# Tuning a nanobody against a histidine kinase

The target is a histidine kinase from Actinomycetes, or possibly a single domain of one, and the binder is a nanobody (VHH).

Target sequence: MQSERIDRVIAAVSAVDGVIGLHSAPGVPTTYLPGRIVGGVRLNDSGGKVHVVLELRSALLETAERVRQAASVAAGVPVDVVVGDVAAPESLSSPTPRSEQ

Starting nanobody: QVQLQESGGGLVQPGGSLRLSCAASGFTSDNALMSWVRQAPGEGREWVSSIASYNGNTYYADSVKGRFTIARDNVKNTLYLLMDSLKSDDTAVYYCARIDLNSPRPRYKYWGQGTQVTVSS

The two are predicted to dock like this:
């Protein structure tokens, strides 16, 4: 199912260390699903494309390759990756956030 | 306000079983991917499994397919990961995380604190 493949790719790609998220900008590959428009990912029967925002770090090419592998495995077809933007690391809710107490 | 709390981790022998739980509260949308993501010491994060709240579809990484089961209890607002046939490679901190599918940029914005699973003889 197209929605299943899209959701699996989103889940897998978003979990890669150094990925902030999918790139939502004009011109990115877009998937149209019932009740949803998903920017930054498009899949067909023989391949796909994913645009991501990565954290700025010295291993950007390594991170992009890990994204490509995760997306391709999740999609079941080869997926090309575009690094659409790079941003400074952020203190978003991380696996073990410490807050003042 | 928004919270995810994992529990159920522990020490288990190879071939053993565990059930992880994740209590979710404070969320205002049911259009989400609820996920388990794990991280072994000194390694990157690895996606394990997800369930789509809008239709109940489940997804698994190849490394756990057939051994792990993700489930959601809508009455208790609790996400489960039933882990069978555990191997040493499954040793990691397991996190519950959520992607809001209504977001223009879907990502794991909220994470639990993690629960340790150790598979050792």
């Amino acid at each position: 199912m197209q929605s299943e493949r899209i959701d699996r790719v989103i889940a897998a790609v978003s979990a890669v260390d150094g990925v902030i998220g999918l790139h939502s900008a004009p011109g990115v590959p877009t998937t149209y699903l019932p009740g949803r428009i998903v920017g930054g990912v498009r899949l067909n029967d023989s391949g796909g494309k994913v645009h991501v925002v990565l954290e700025l770090r010295s291993a950007l090419l390594e991170t992009a390759e890990r994204v490509r592998q995760a997306a391709s495995v999740a999609a079941g077809v080869p997926v090309d990756v575009v690094v659409g933007d790079v941003a400074a690391p952020e203190s978003l809710s991380s696996p073990t956030p410490r807050s003042e107490q | 306000q928004v919270q995810l709390q994992e529990s159920g981790g522990g020490l288990v022998q190879p071939g053993g079983s565990l059930r992880l739980s994740c209590a979710a509260s404070g969320f205002t949308s049911d259009n989400a991917l609820m996920s388990w993501v794990r991280q072994a010491p000194g390694e990157g994060r690895e996606w394990v499994s997800s369930i789509a709240s809008y239709n109940g579809n489940t997804y698994y990484a190849d490394s756990v397919k057939g051994r792990f089961t993700i489930a959601r209890d809508n009455v208790k607002n609790t996400l489960y990961l039933l882990m069978d046939s555990l191997k040493s490679d499954d040793t990691a901190v397991y996190y519950c995380a959520r992607i809001d599918l209504n977001s223009p940029r879907p990502r794991y914005k909220y994470w639990g604190q993690g629960t340790q699973v150790t598979v050792s003889s």

The site centres on a target helix that runs from charged E4, D7 and R8 to hydrophobic I10 and the small residues A11, S14 and A15. Nearby are strands carrying I20, L22 and R36, and loops carrying D17 and S24. Residues are numbered sequentially along each chain, without an antibody numbering scheme.

Every structure and every change in binding here is computed rather than measured. Each trial mutates the best design so far, called the parent sequence, and is judged against it.

## Trial 1: P104T

With P104T in the binder, the complex is predicted to be about as stable as before. This CDR3 proline hydrogen bonds to the target's S24 through its backbone, and threonine does the same. A backbone contact can survive a change of side chain, which probably explains the tie. The parent sequence stays as it is.

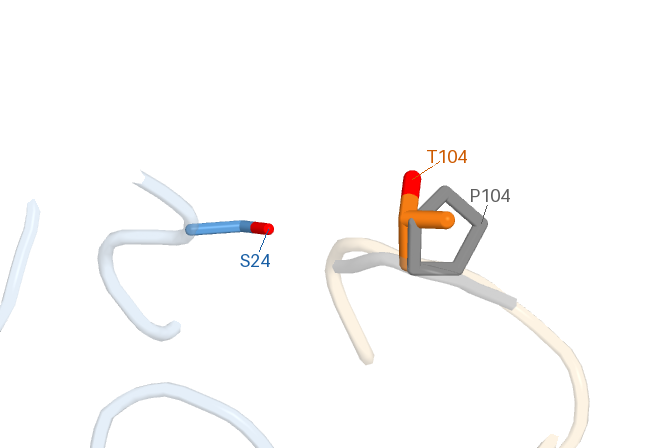
P104T beside the target's S24, with the old side chain in gray, the new one in orange and target residues in blue. Each close-up shows one of several predicted models, with close polar atoms joined by dashes; some don't hold up in repeat predictions, and the text doesn't count them.

## Trial 2: Y54F and Y110W

With Y54F and Y110W in place, the nanobody is expected to bind worse. In CDR2, Y54 hydrogen bonds to the target's D7 and R36, while phenylalanine, lacking the hydroxyl, finds no lasting contact. CDR3 position 110 only grazes the target, at S93 before and E100 after. Packing against the target's I10 also passes from the binder's I99 to L101.

The missing hydroxyl is the likelier cause, but the pair cannot be separated here. Both mutations are dropped.

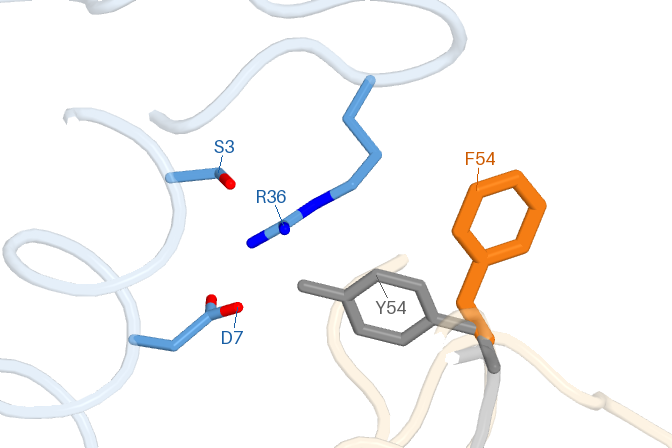
Y54F with the target's S3, D7 and R36.

## Trial 3: R107N

Compared with the parent sequence, R107N gives looser predicted binding. The CDR3 arginine lies against the target's I20. Asparagine trades that packing for a hydrogen bond to the I20 backbone, and the binder's R105 settles against the target's S24. Arginine's long aliphatic stem may suit this hydrophobic spot better than a short amide does. R107 stays.

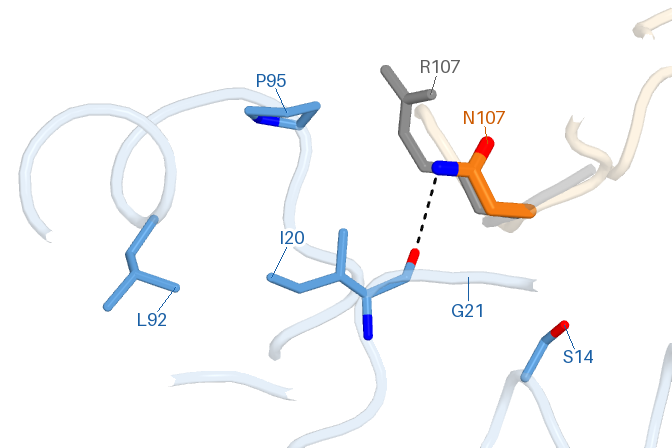
R107N near the target's S14, I20 and G21.

## Trial 4: S53L and Y59W

The thing to know about S53L and Y59W is that together they strengthen the modelled interaction. Both sit in CDR2, where position 53 makes no persistent target contact as serine or leucine. Tryptophan at 59 keeps the tyrosine's packing against the target's E4, D7 and R8, but hydrogen bonds to E4 instead of D7. Elsewhere, the binder's L33 leaves the target's I10, and its Y54 loses the bond to R36.

The larger ring may cover the helix's charged side chains better, though this trial credits neither mutation alone. Both enter the parent sequence.

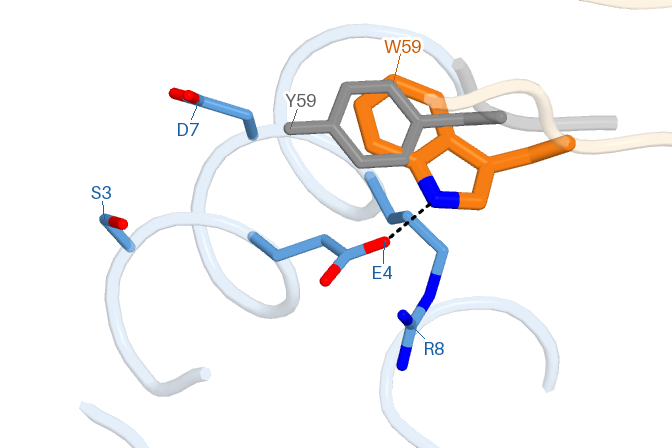
Y59W with the target's E4, D7 and R8.

## Trial 5: N31E

For N31E, the predicted call is no real change in binding. The CDR1 asparagine only brushes the target's R36. Glutamate could in principle pair with that arginine, but it forms no stable contact. The binder's W111 picks up packing against the target's P97 without evident benefit, and the mutation is set aside.

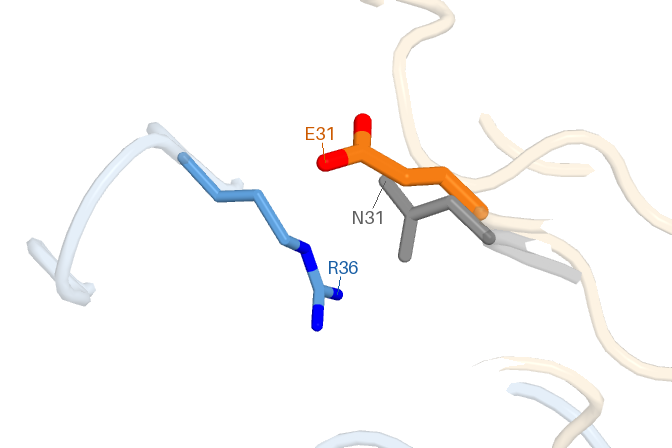
N31E and the target's R36.

## Trial 6: Y54R

Following Y54R, the binder is predicted to hold the target far less tightly. The parent's tyrosine hydrogen bonds to the target's D7, so a positive charge might seem a natural substitute. However, the variant cannot be placed on the target with confidence, leaving its contacts unknown. Perhaps the site needs a hydroxyl held on a rigid ring. Y54 stays.

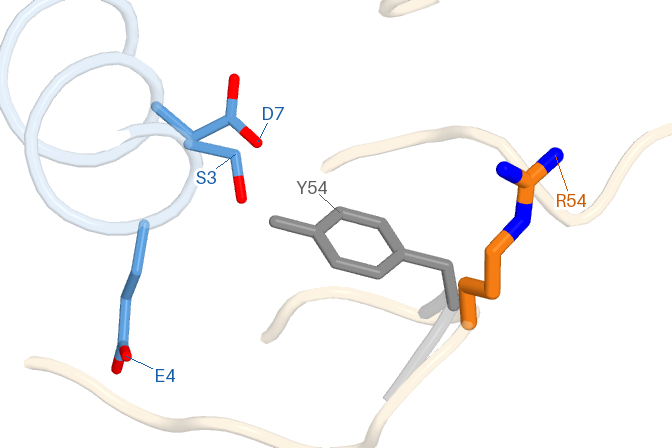
Y54R laid onto the parent's pose, with the target's S3, E4 and D7.

## Trial 7: L101D

If the binder acquires L101D, the complex is expected to be less stable. This CDR3 leucine rests against the target's D7 and R36. Aspartate stays against R36 and forms a salt bridge with it, but loses D7. The binder's P106 also gains packing and a backbone hydrogen bond with the target's L22.

Those gains may be outweighed by the cost of stripping water from a carboxylate and placing it near acidic D7. The parent sequence keeps its leucine.

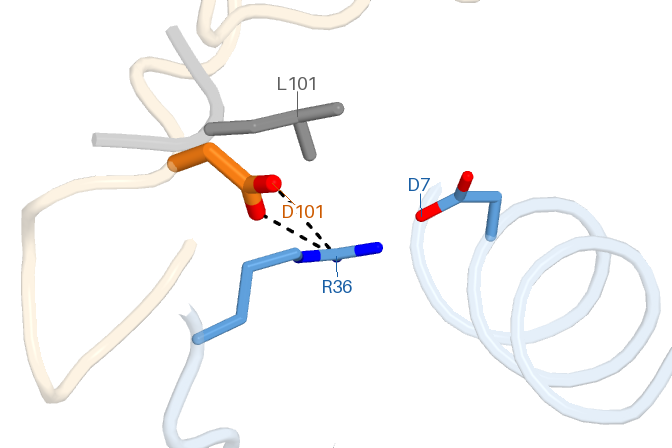
L101D with the target's D7 and R36.

## Trial 8: R105Q

With R105Q in place, predicted binding is about the same. The CDR3 arginine skims the target's S24, and glutamine packs against it. Neither the lost charge nor the closer contact seems to matter much, and the mutation is not kept.

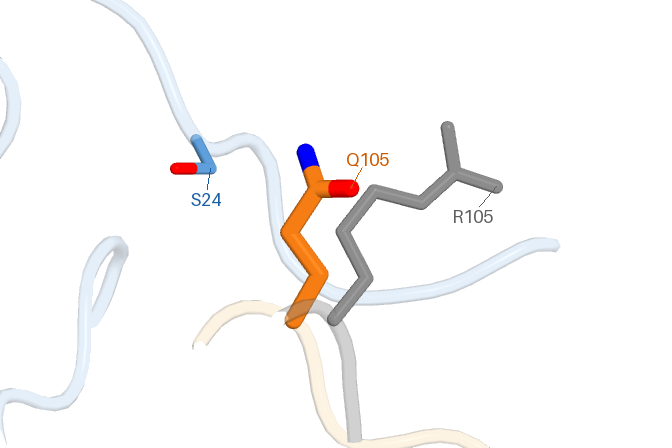
R105Q beside the target's S24.

## Trial 9: W59Y and Y108F

Set against the parent sequence, W59Y and Y108F produce far looser computed binding. Tyrosine at 59 still meets the target's E4 and R8, but lacks the tryptophan's hydrogen bond to E4 and its packing against D7. In CDR3, phenylalanine at 108 still covers the target's A11, S14 and A15, but cannot make the tyrosine's hydrogen bond to the A11 backbone.

Each mutation gives up some contact with the helix, so either or both could be responsible. Neither is carried forward.

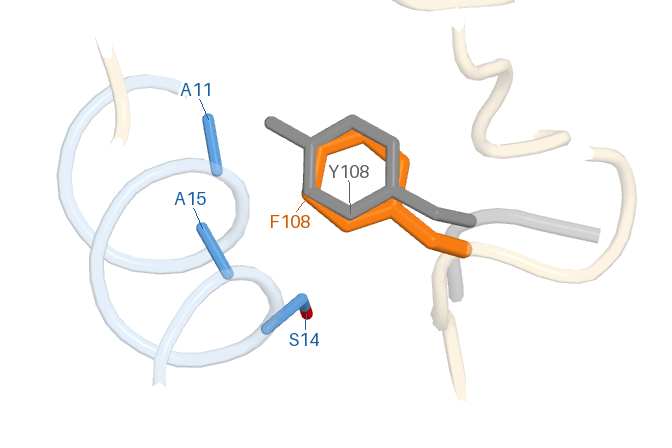
Y108F with the target's A11, S14 and A15.

## Trial 10: N57Y

The point about N57Y is that it strengthens the predicted interaction. The CDR2 asparagine hydrogen bonds to the target's E4. Tyrosine instead lies against both E4 and R8 and hydrogen bonds to R8. Glutamate and arginine have carbon stems beneath their charged tips, and a ring with a polar edge plausibly makes use of both features. N57Y joins the parent sequence.

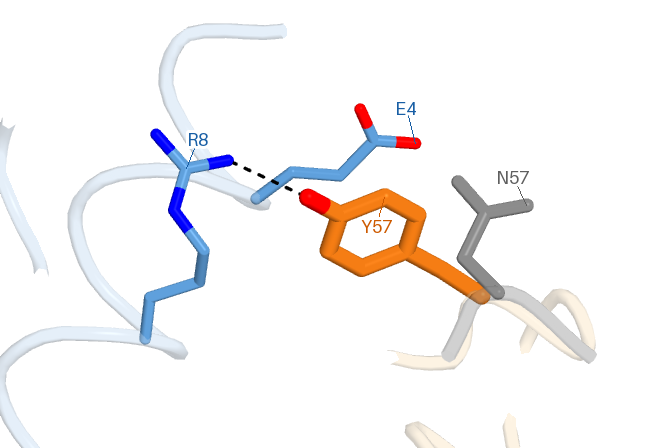
N57Y with the target's E4 and R8.

## Trial 11: Y108F

For Y108F alone, the prediction is essentially unchanged binding. Phenylalanine stays on the target's S14 and A15 but loses both the hydrogen bond and the packing at A11. The binder's framework residue R45 swaps a hydrogen bond to the target's V16 backbone for one from its own backbone to D17.

The hydroxyl at 108 thus looks dispensable. That points to W59Y as the main problem in trial 9, although the parent sequence has since gained Y57. Y108 is retained.

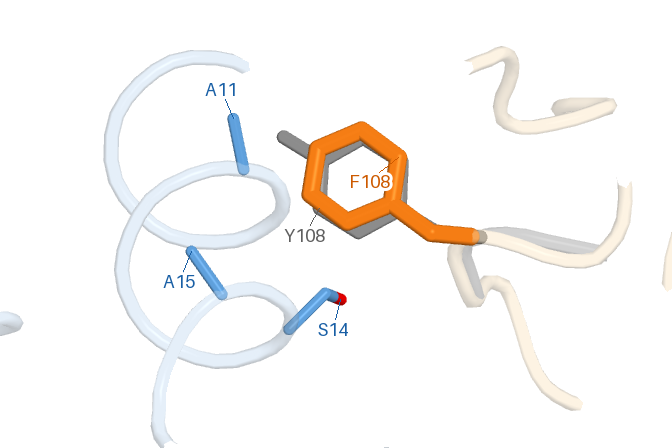
Y108F beside the target's helix residues A11, S14 and A15.

## Trial 12: Y110A

Following Y110A, the nanobody is expected to bind about as tightly as its parent. Neither residue at this CDR3 position holds a contact with the target, which probably explains why a whole ring can go. The binder's R45 loses its hydrogen bond to the target's V16 backbone, again at no clear cost. The mutation is not adopted.

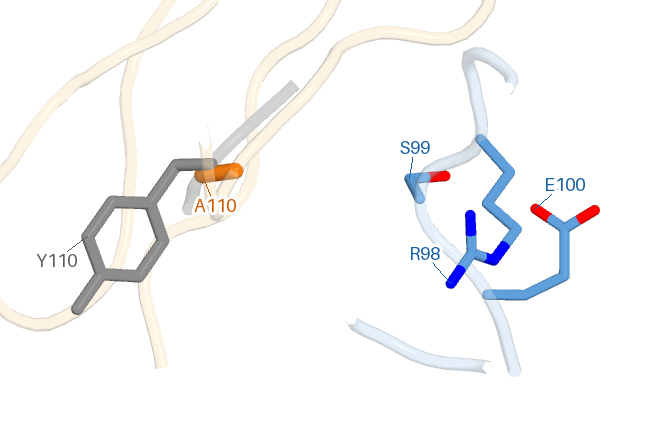
Y110A with the target's R98, S99 and E100.

## Trial 13: Y54N

Once the binder carries Y54N, the modelled complex is far less stable. Tyrosine both presses against the target's D7 and hydrogen bonds to it. Asparagine makes no lasting contact, and the binder shifts on the target. An amide can form hydrogen bonds too, but this one probably lacks the reach. Y54 remains.

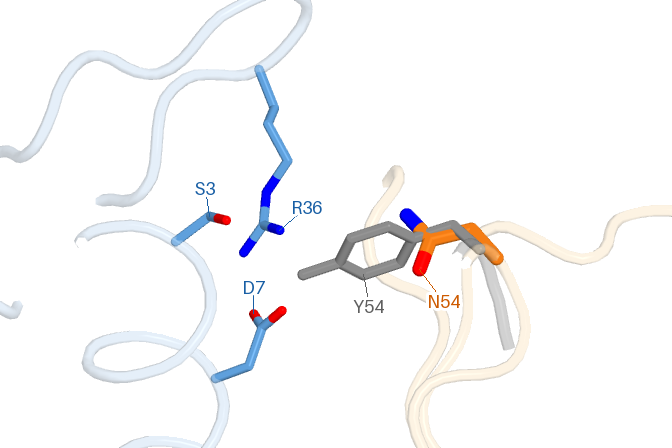
Y54N with the target's S3, D7 and R36.

## Trial 14: P106L

Relative to the parent sequence, P106L gives tighter predicted binding. The CDR3 proline touches the target's I10. Leucine spans I10 and L22, its backbone hydrogen bonds to the backbone of L22, and the binder's pose shifts.

A similar backbone bond appears with proline in trial 7, so leucine's own contribution may be a better fit between these hydrophobic side chains. P106L is carried forward.

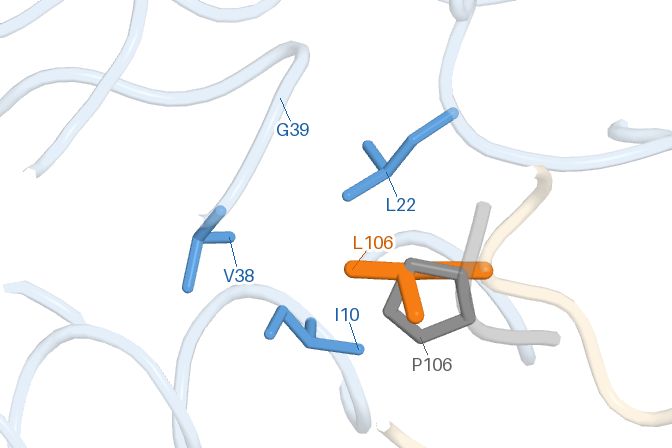
P106L with the target's I10, L22, V38 and G39.

## Trial 15: R105Q

With R105Q placed in the updated parent sequence, the nanobody is predicted to bind about the same. Arginine has only a glancing contact with the target's S24, and this time glutamine has none that persists. As in trial 8, this side chain appears to contribute little, and R105 stays.

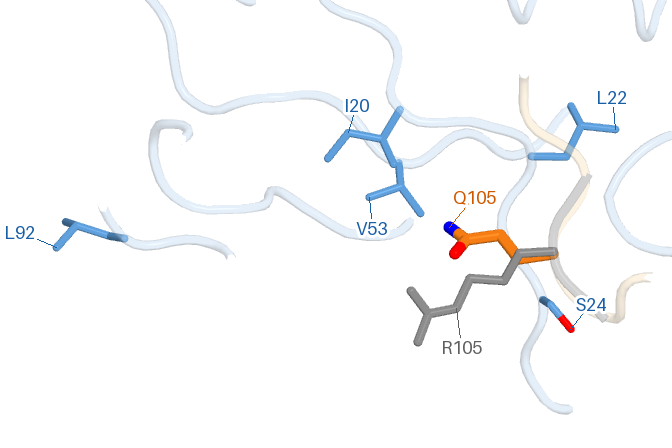
R105Q with the target's I20, L22 and S24.

## Trial 16: Y54D and R107L

What to know about Y54D and R107L is that together they weaken the computed interaction. Aspartate at 54 loses the tyrosine's hydrogen bonds to the target's D7 and R36, along with its packing against D7, whose negative charge may repel it. At 107, arginine rests on the target's I20, whereas leucine only grazes S14 and I20.

Earlier single mutations show that both positions are sensitive, so the loss cannot be assigned to one. Both mutations are dropped.

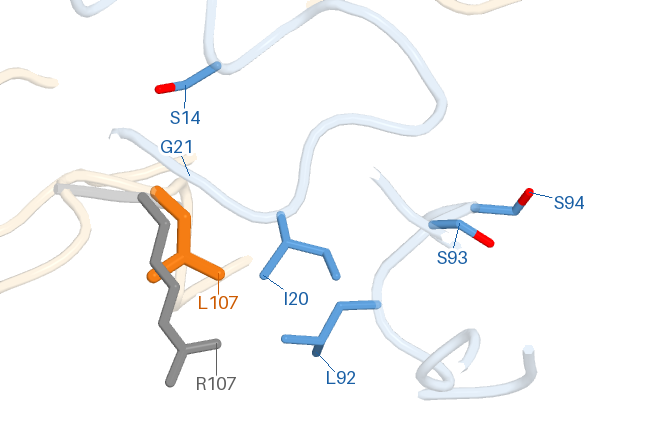
R107L near the target's S14, I20 and G21.

## The final design

The best design is the one from trial 14, carrying S53L, N57Y, Y59W and P106L. It is predicted to bind far better than the starting nanobody, and its interface is modelled with confidence.

Final sequence: QVQLQESGGGLVQPGGSLRLSCAASGFTSDNALMSWVRQAPGEGREWVSSIALYNGYTWYADSVKGRFTIARDNVKNTLYLLMDSLKSDDTAVYYCARIDLNSPRLRYKYWGQGTQVTVSS

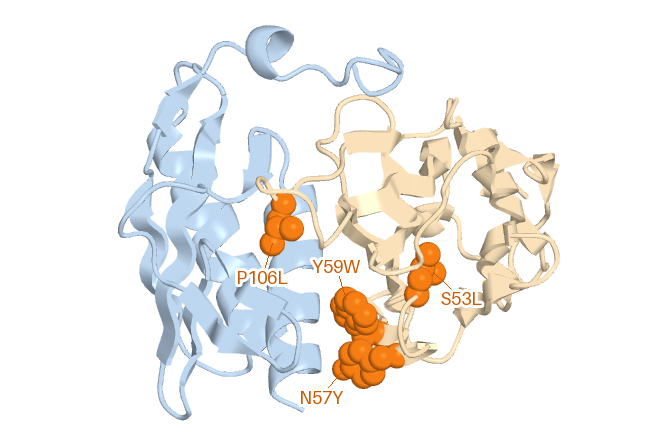
The final complex, with the target in pale blue, the binder in pale orange and the side chains that differ from the start as orange spheres.

## What this target wants from a binder

At the charged end of the target helix, the predictions favor aromatic side chains with a polar group. The binder's Y54 hydrogen bonds to the target's D7 and R36, and every variant that replaces it fares worse. Y57 covers the target's E4 and R8, while W59 ends up against D7, R8 and A11. The case for tryptophan is less direct, since position 59 never changes alone.

In CDR3, the predictions favor side chains with nonpolar surface to offer: L106 on the target's I10 and L22, L101 against R36, and the long R107 on I20. The ring at binder position 108 covers the target's S14 and A15, and phenylalanine serves about as well as tyrosine when changed alone. Binder positions 31, 104, 105 and 110 tolerate the single mutations tried, without gain.

The predictions argue against replacing Y54, and against trading the packing at 101 or 107 for a short polar side chain, even when it brings a new salt bridge or hydrogen bond.